# Designing a nanobody against a Paenibacillaceae DUF6881 domain-containing protein

Target, the DUF6881 domain-containing protein: MEYLRCKWIHDLVNEPTIIILEIDENRFETRKIEIFRDGKFGIAAPNLEYMNTRLGEVPLPEMEEIARDEQFKVQIISSQEFNEIWRDKIQLFIRFLKD

Starting nanobody, numbered sequentially along the chain: EVQLQASGGGLVQAGGSLRLSCAASGSNFRILAMAWYRQSPGKERELVAKSAAGRTEYADSVKGRFTISNDAAKNTVDLQMNSLKPEDTAVYYCNAIYSLSKSMNVGIKDVWGQGTQVTVSS

The predicted pose of the binder on its target:
């Protein structure tokens, strides 16, 4: 598993600006967090989609290819950093379901 | 914004063949998957065939008779339908799943074509 934090630089109103990813050894996305300009978030995992966030169905390109795109600033993060964010968002999502 | 244009439907006798075609157009997008669905009156829309990442998936009812193919350079997907049966009569819809970026899987959305009627007479 590899964990990435990506800033997506754009002027679109309703698209995320931060994407936080877990990818497997074949570079398929397995968990995903999207953070929007207004602070709302979406999450995705196998059989889970919240706020229209979806896992990609194709492998993620290699880091060198992503780095060539000026719209993206991507860094590798730890599994601990990813899981802390994921836990916080899952707890908020569970509260949403109870409403 | 991505738009889909489908063509190739019509009336054909049982045992015949048809080829459906679907083209995606727009700016600043990358196709992640393309698929064909169908819907008969009174029934839910069902997957017929899907192409994603070089892999294909078919409904059991069409395996061996239908072939999906895509051209990534033209953003098109075709459905070759052979040995058609009256049960294949439906409106056929193309569907695409796309990313708003050519470099990342971001802003993932899906879009539907307007559908094309396929009628198979006995």

All structures and outcomes here are predictions from a structural model and have not been verified by experiment.

## Round 1: p.Leu100Trp/p.Ser103His/p.Asp110Ser

Against the starting baseline, p.Leu100Trp/p.Ser103His/p.Asp110Ser is predicted to make a much poorer binder. In the original CDR3, Leu100 rests against target Trp8 and Glu15, Ser103 hydrogen-bonds to target Asp69, and Asp110 forms a salt bridge with target Arg54. The variant cannot be placed reliably, so its contacts are unknown. Added bulk and lost charge are both plausible causes.

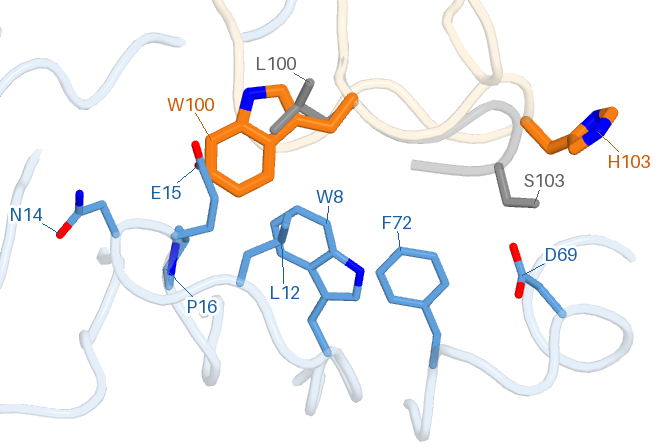
Binder p.Ser103His and p.Leu100Trp, laid onto the earlier pose near target Trp8, Glu15, Asp69 and Phe72, with old side chains gray, new ones orange and target residues blue. In every panel, a dashed line is a polar contact in that particular model; the discussion ignores those that don't recur across predictions.

## Round 2: p.Ala53Glu/p.Asp110Asn

The p.Ala53Glu/p.Asp110Asn variant shows poorer predicted binding than the baseline. In CDR2, Glu53 reaches target Val58 and Pro59, where alanine made only marginal contact. Neutral Asn110, however, gives up the salt bridge to target Arg54. That loss may be responsible, as may placing a carboxylate against nonpolar side chains.

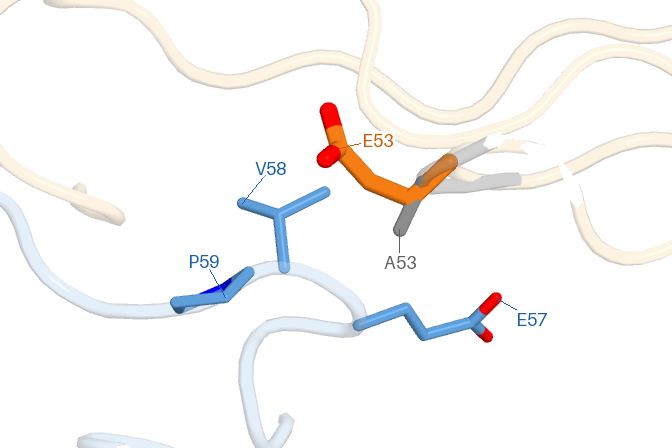
Binder p.Ala53Glu beside target Glu57, Val58 and Pro59.

## Round 3: p.Leu32Asn/p.Ser103Phe/p.Met104Phe

With p.Leu32Asn/p.Ser103Phe/p.Met104Phe, the binder is predicted to outperform the baseline. Phe104 keeps methionine's contacts with target Cys6, Leu60, Ile66 and Phe72 and adds Ile19 and Leu21, suggesting that the ring fills this hydrophobic pocket more completely. Phe103 gives up serine's hydrogen bond and lies against target Glu65 and Asp69.

In CDR1, Asn32 exchanges leucine's contact with target Val58 for a hydrogen bond to the Glu57 backbone. Binder Arg30 also engages target Val58 and the Pro59 backbone, and binder Ala53 meets target Phe28. The credit cannot be divided, and all three replacements enter the baseline.

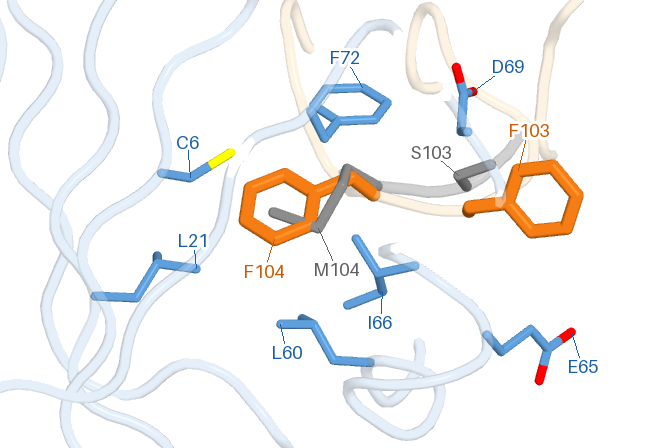
Binder p.Met104Phe and p.Ser103Phe among target Cys6, Leu21, Leu60, Glu65, Ile66, Asp69 and Phe72.

## Round 4: p.Arg30Asn/p.Ala33Val/p.Lys50Leu

For p.Arg30Asn/p.Ala33Val/p.Lys50Leu, the computed verdict is a loss. The shorter Asn30 only grazes target Val58 and drops the hydrogen bond to the Pro59 backbone, while Leu50 in CDR2 cannot reproduce lysine's salt bridge to target Glu57. Binder Val33 now leans on Glu57 and binder Arg55 pairs with its charge, but these gains apparently fail to compensate.

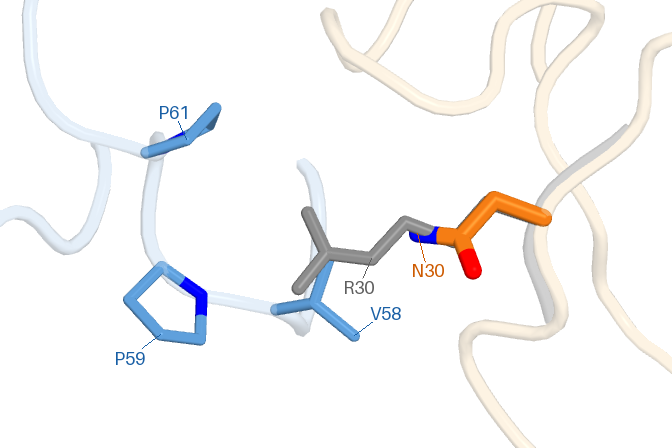
Binder p.Arg30Asn near target Val58, Pro59 and Pro61.

## Round 5: p.Ala53Ile

The p.Ala53Ile replacement leaves the binder's predicted affinity essentially unchanged. Alanine touches target Phe28 and Val58, whereas isoleucine retains only Val58, which binder Asn32 now also contacts. Extra hydrophobic bulk seems to buy nothing here, and the baseline keeps Ala53.

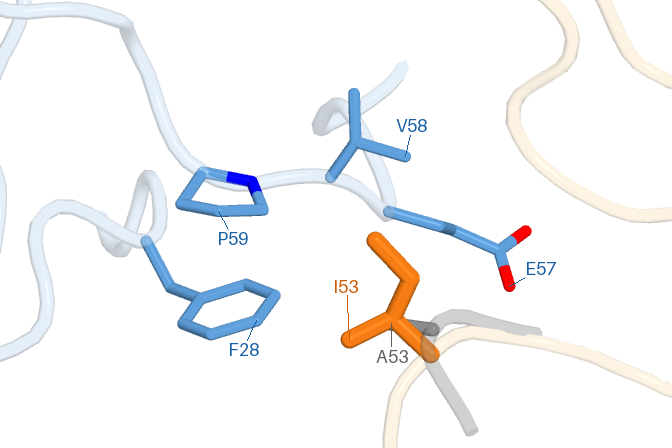
Binder p.Ala53Ile beside target Phe28, Glu57, Val58 and Pro59.

## Round 6: p.Ile97Asp/p.Leu100Phe

Relative to the baseline, p.Ile97Asp/p.Leu100Phe is expected to give a far poorer binder. Ile97 in CDR3 lies at the fringe of target Arg54 and Glu57, and Leu100 sits against target Trp8 and Glu15. No dependable pose emerges for the variant. As in round 1, an aromatic ring at binder position 100 accompanies the loss, but a new negative charge near target Glu57 could equally be responsible.

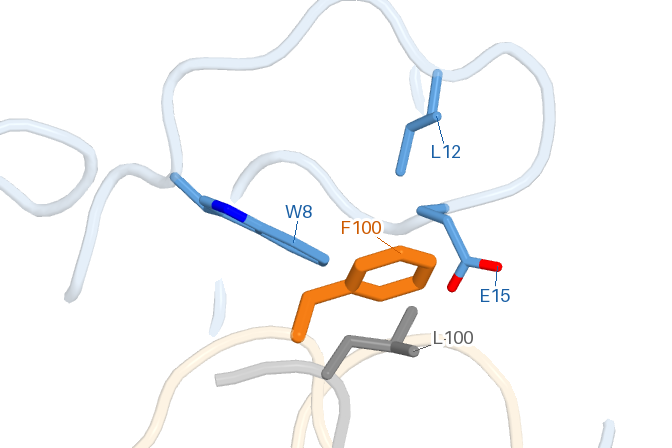
Binder p.Leu100Phe near target Trp8, Leu12 and Glu15.

## Round 7: p.Phe103Tyr

The p.Phe103Tyr variant shows much poorer modelled binding. A single added hydroxyl changes the pose: whereas Phe103 lies against target Glu65 and Asp69, Tyr103 sits among target Trp8, Ile19 and Phe72 and hydrogen-bonds to Lys32 and Glu34. Binder Val106 occupies that nonpolar patch in the baseline, so the new bonds probably come at the expense of the loop's established fit.

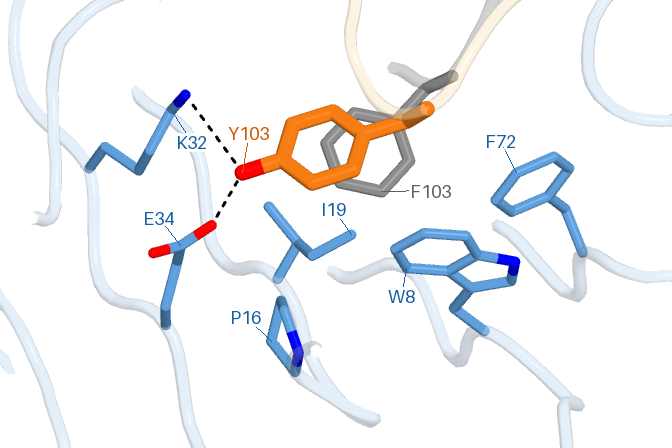
Binder p.Phe103Tyr, with the old binder laid onto the new pose, near target Trp8, Ile19, Lys32, Glu34 and Phe72.

## Round 8: p.Lys50Ala

Carrying p.Lys50Ala alone, the binder is predicted to underperform the baseline. The salt bridge to target Glu57 disappears and alanine finds no lasting partner, although binder Phe103 picks up target Pro61. This isolates a position also changed in round 4 and suggests that lysine's charge and reach matter here.

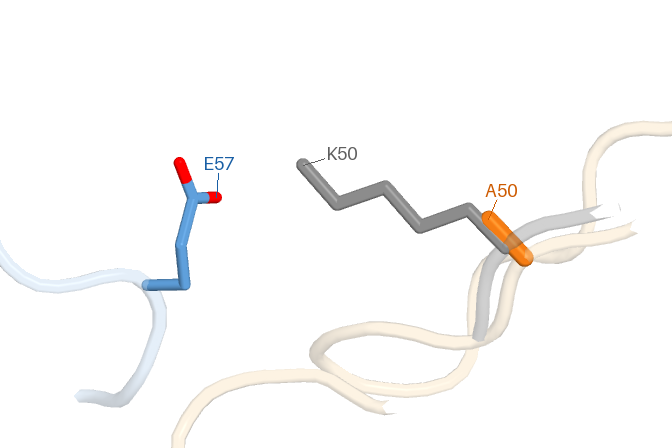
Binder p.Lys50Ala opposite target Glu57.

## Round 9: p.Arg30Met/p.Asp110Glu

The prediction for p.Arg30Met/p.Asp110Glu is a loss against the baseline. Glu110 preserves the salt bridge to target Arg54, but Met30 cannot donate arginine's hydrogen bond to the target Pro59 backbone and scarcely reaches Val58. The contacts point toward binder position 30, as they partly do in round 4, though a cost from the longer acid cannot be excluded.

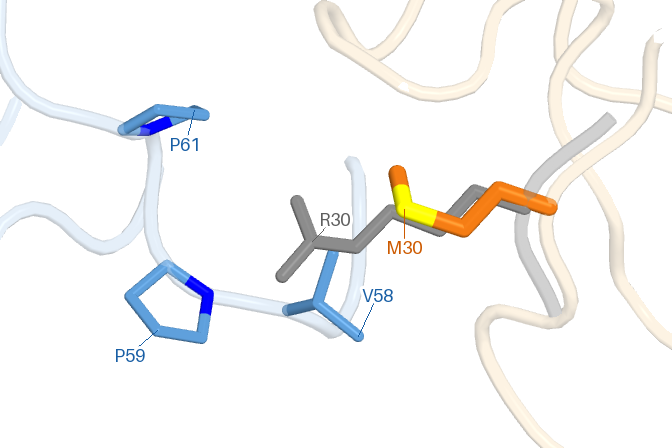
Binder p.Arg30Met near target Val58, Pro59 and Pro61.

## Round 10: p.Ser101Arg/p.Lys109Arg

Within CDR3, p.Ser101Arg/p.Lys109Arg increases the binder's predicted affinity. Serine touches only target Phe72, whereas Arg101 extends along Trp8, Gln71 and Phe72, forms a salt bridge with Asp69 and hydrogen-bonds to Gln71. A long aliphatic stem with a charged tip suits an aromatic surface bordered by an acid.

Arg109 keeps lysine's salt bridge to target Glu15, and binder Phe103 loses contact with target Asp69. Arg101 is the likelier source of the gain, though this round does not isolate it. Both arginines join the baseline.

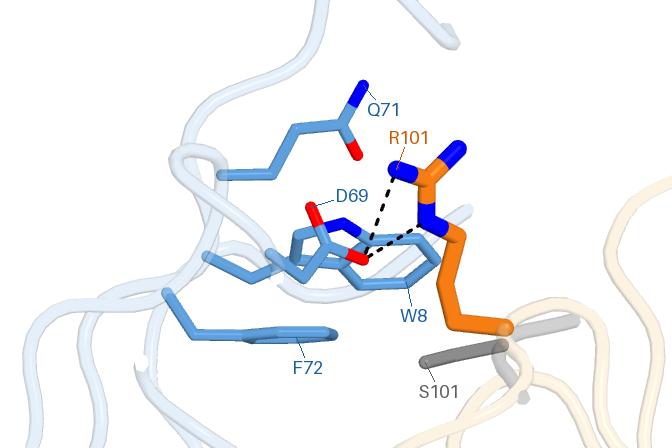
Binder p.Ser101Arg against target Trp8, Asp69, Gln71 and Phe72.

## Round 11: p.Val106Tyr/p.Asp110Ser

Set against the baseline, p.Val106Tyr/p.Asp110Ser is predicted to leave a much poorer binder. Val106 nestles among target Trp8, Ile19 and Phe72, where tyrosine may be too large, and serine removes the charge that pairs with target Arg54. The model finds no convincing placement for the variant, so neither explanation can be checked.

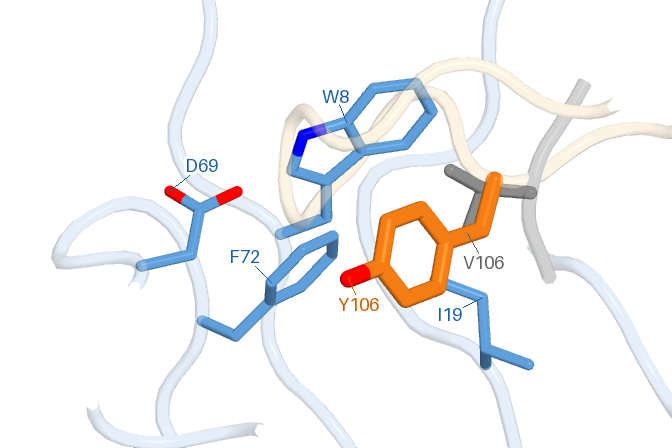
Binder p.Val106Tyr, laid onto the earlier pose, near target Trp8, Ile19, Asp69 and Phe72.

## Round 12: p.Arg101Tyr/p.Asn105Gln

The p.Arg101Tyr/p.Asn105Gln variant shows far weaker predicted binding. Tyr101 retains only target Trp8, losing Phe72 and the polar links to Asp69 and Gln71. Gln105 preserves asparagine's hydrogen bonds to target Glu29, Lys32 and the Val58 backbone. The visible damage is therefore at binder position 101, although the longer amide could also strain the loop.

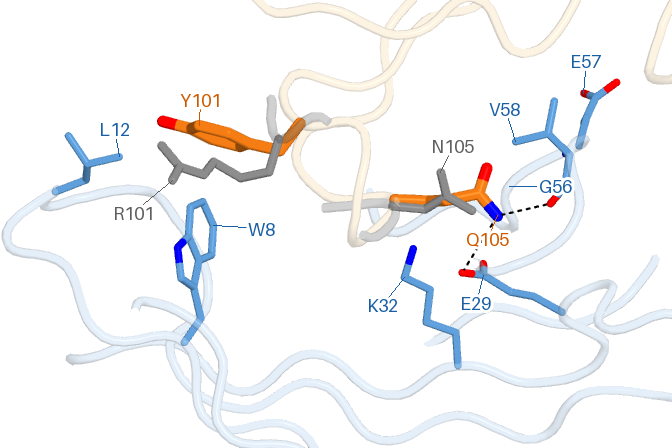
Binder p.Asn105Gln and p.Arg101Tyr near target Trp8, Glu29, Lys32, Gly56 and Val58.

## Round 13: p.Ile108Tyr

With p.Ile108Tyr, the binder is expected to fall far below the baseline. Tyrosine keeps isoleucine's contact with target Arg54 and adds a hydrogen bond to the Gly56 backbone. Elsewhere, binder Asp110 loses its salt bridge to Arg54 and binder Leu100 parts from target Glu15. The larger ring probably disturbs the surrounding CDR3, costing more than its new bond returns.

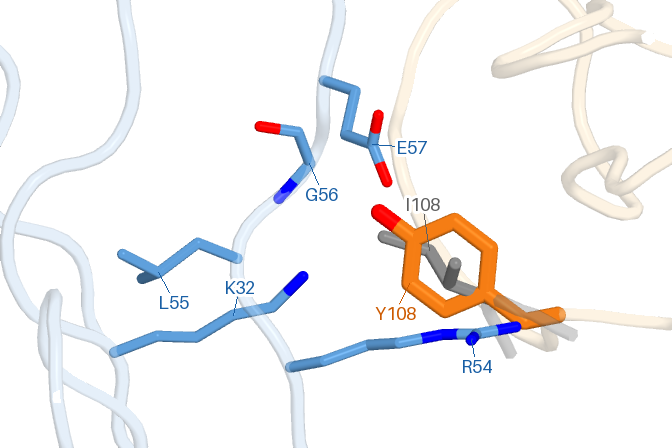
Binder p.Ile108Tyr beside target Lys32, Arg54, Gly56 and Glu57.

## Round 14: p.Phe103His/p.Asn105Leu

For p.Phe103His/p.Asn105Leu, the modelled result is a large loss. Leucine resembles asparagine in size but has no side-chain hydrogen-bonding groups, and the whole network with target Glu29, Lys32, Gly56 and Val58 disappears. His103 moves to target Pro61 from phenylalanine's place against Glu65 and Arg68, and binder Arg30 lets go of target Val58 and Pro59. Losing the amide is a plausible cause, but histidine may contribute.

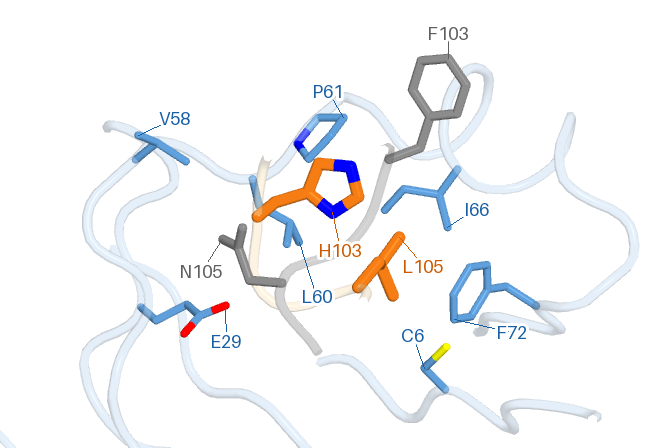
Binder p.Asn105Leu and p.Phe103His near target Glu29, Val58, Leu60, Pro61 and Ile66.

## Round 15: p.Arg101Ile

The p.Arg101Ile replacement sharply decreases the binder's predicted affinity. Isoleucine still touches target Trp8 and Phe72 but offers neither the salt bridge to Asp69 nor the hydrogen bond to Gln71. With nothing else replaced, this argues that covering the aromatic surface is insufficient and that arginine's charged tip matters.

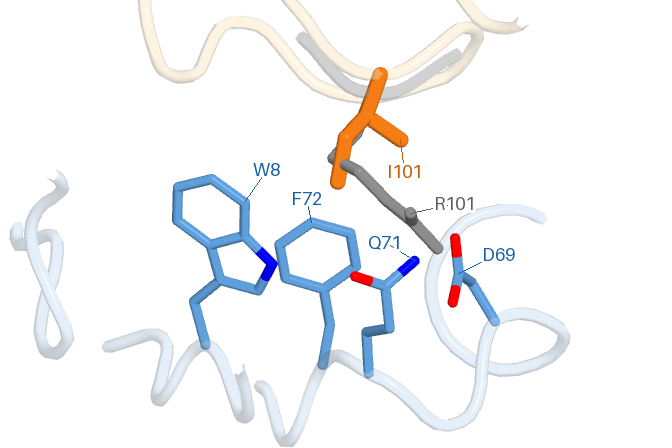
Binder p.Arg101Ile against target Trp8, Asp69, Gln71 and Phe72.

## Round 16: p.Leu100Pro

Compared with the baseline, p.Leu100Pro is predicted to make a better binder. Proline itself does little, giving up leucine's contact with target Glu15 and only brushing Trp8. The gains lie further along CDR3: binder Val106 reaches target Pro16, the Gly107 backbone hydrogen-bonds to target Glu34, and Ile108 meets target Gly56.

Binder Arg30 slips off target Val58, and Arg101 lies less closely against target Gln71 while keeping its hydrogen bond. Proline's restricted backbone may favor a loop shape that fits better overall. Pro100 enters the baseline.

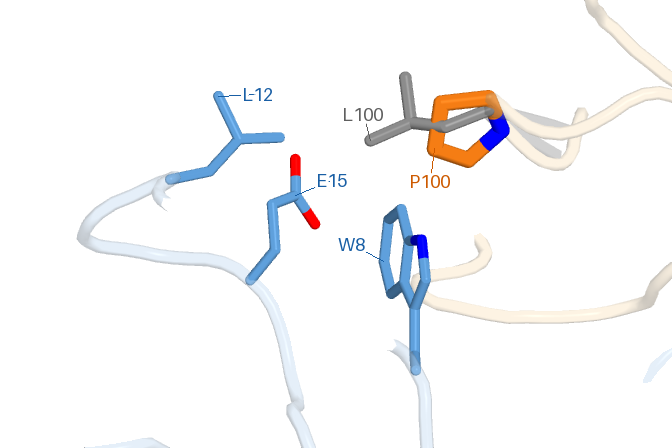
Binder p.Leu100Pro near target Trp8, Leu12 and Glu15.

## Round 17: p.Arg101Pro

The p.Arg101Pro variant shows much poorer computed binding. Arginine's interactions with target Trp8, Asp69, Gln71 and Phe72 all vanish, and proline makes no persistent contact of its own. A new contact between binder Arg55 and target Phe28 evidently cannot compensate. Unlike its neighbor at position 100, this residue seems to be needed for its side chain, so the baseline keeps Arg101.

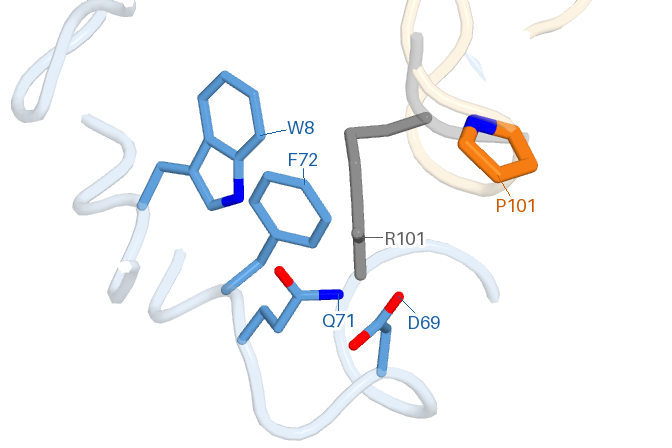
Binder p.Arg101Pro near target Trp8, Asp69, Gln71 and Phe72.

## The resulting design

The best design is the round 16 baseline, carrying p.Leu32Asn/p.Leu100Pro/p.Ser101Arg/p.Ser103Phe/p.Met104Phe/p.Lys109Arg. It is predicted to bind far better than the starting nanobody, and its interface is modelled with confidence.

Final sequence: EVQLQASGGGLVQAGGSLRLSCAASGSNFRINAMAWYRQSPGKERELVAKSAAGRTEYADSVKGRFTISNDAAKNTVDLQMNSLKPEDTAVYYCNAIYSPRKFFNVGIRDVWGQGTQVTVSS

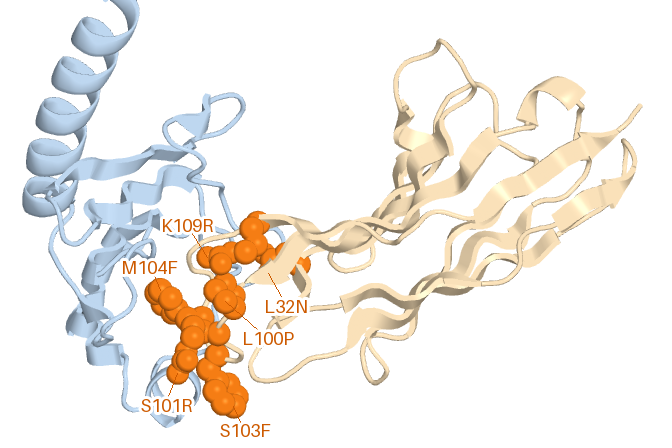
The whole final complex, with the target pale blue, the binder pale orange and the side chains that differ from the start as orange spheres.

## What this target wants from a binder

The predictions favor a CDR3 with a hydrophobic center. Binder Phe104 fills the pocket lined by target Cys6, Ile19, Leu21, Leu60, Ile66 and Phe72, compact Val106 covers target Trp8, Pro16 and Ile19, and Phe103 lies along target Glu65 and Arg68. Between the aromatic ring and the valine, the amide of Asn105 anchors a hydrogen-bond network with target Glu29, Lys32 and Val58. Proline at binder position 100 appears to help through loop shape.

Around this center, they favor positive charges facing the target's acids: binder Arg101 with Asp69, Lys50 with Glu57 and Arg109 with Glu15. Single replacements support the first two. Binder Arg30, Asn32 and Arg55 add hydrogen bonds to the target backbone at Glu57 and Pro59. Asp110 is less certain: every variant replacing it fares worse, but each carries other replacements, and its salt bridge is not among the final contacts.

The predictions disfavor removing the charge at binder position 50 or 101 and introducing tyrosine at 103 or 108. Aromatic rings at 100 or 106, leucine at 105 and replacement of Arg30 are also suspect, though seen only in combinations. Throughout, a new contact tends not to help when it displaces the interactions already holding the loops in place.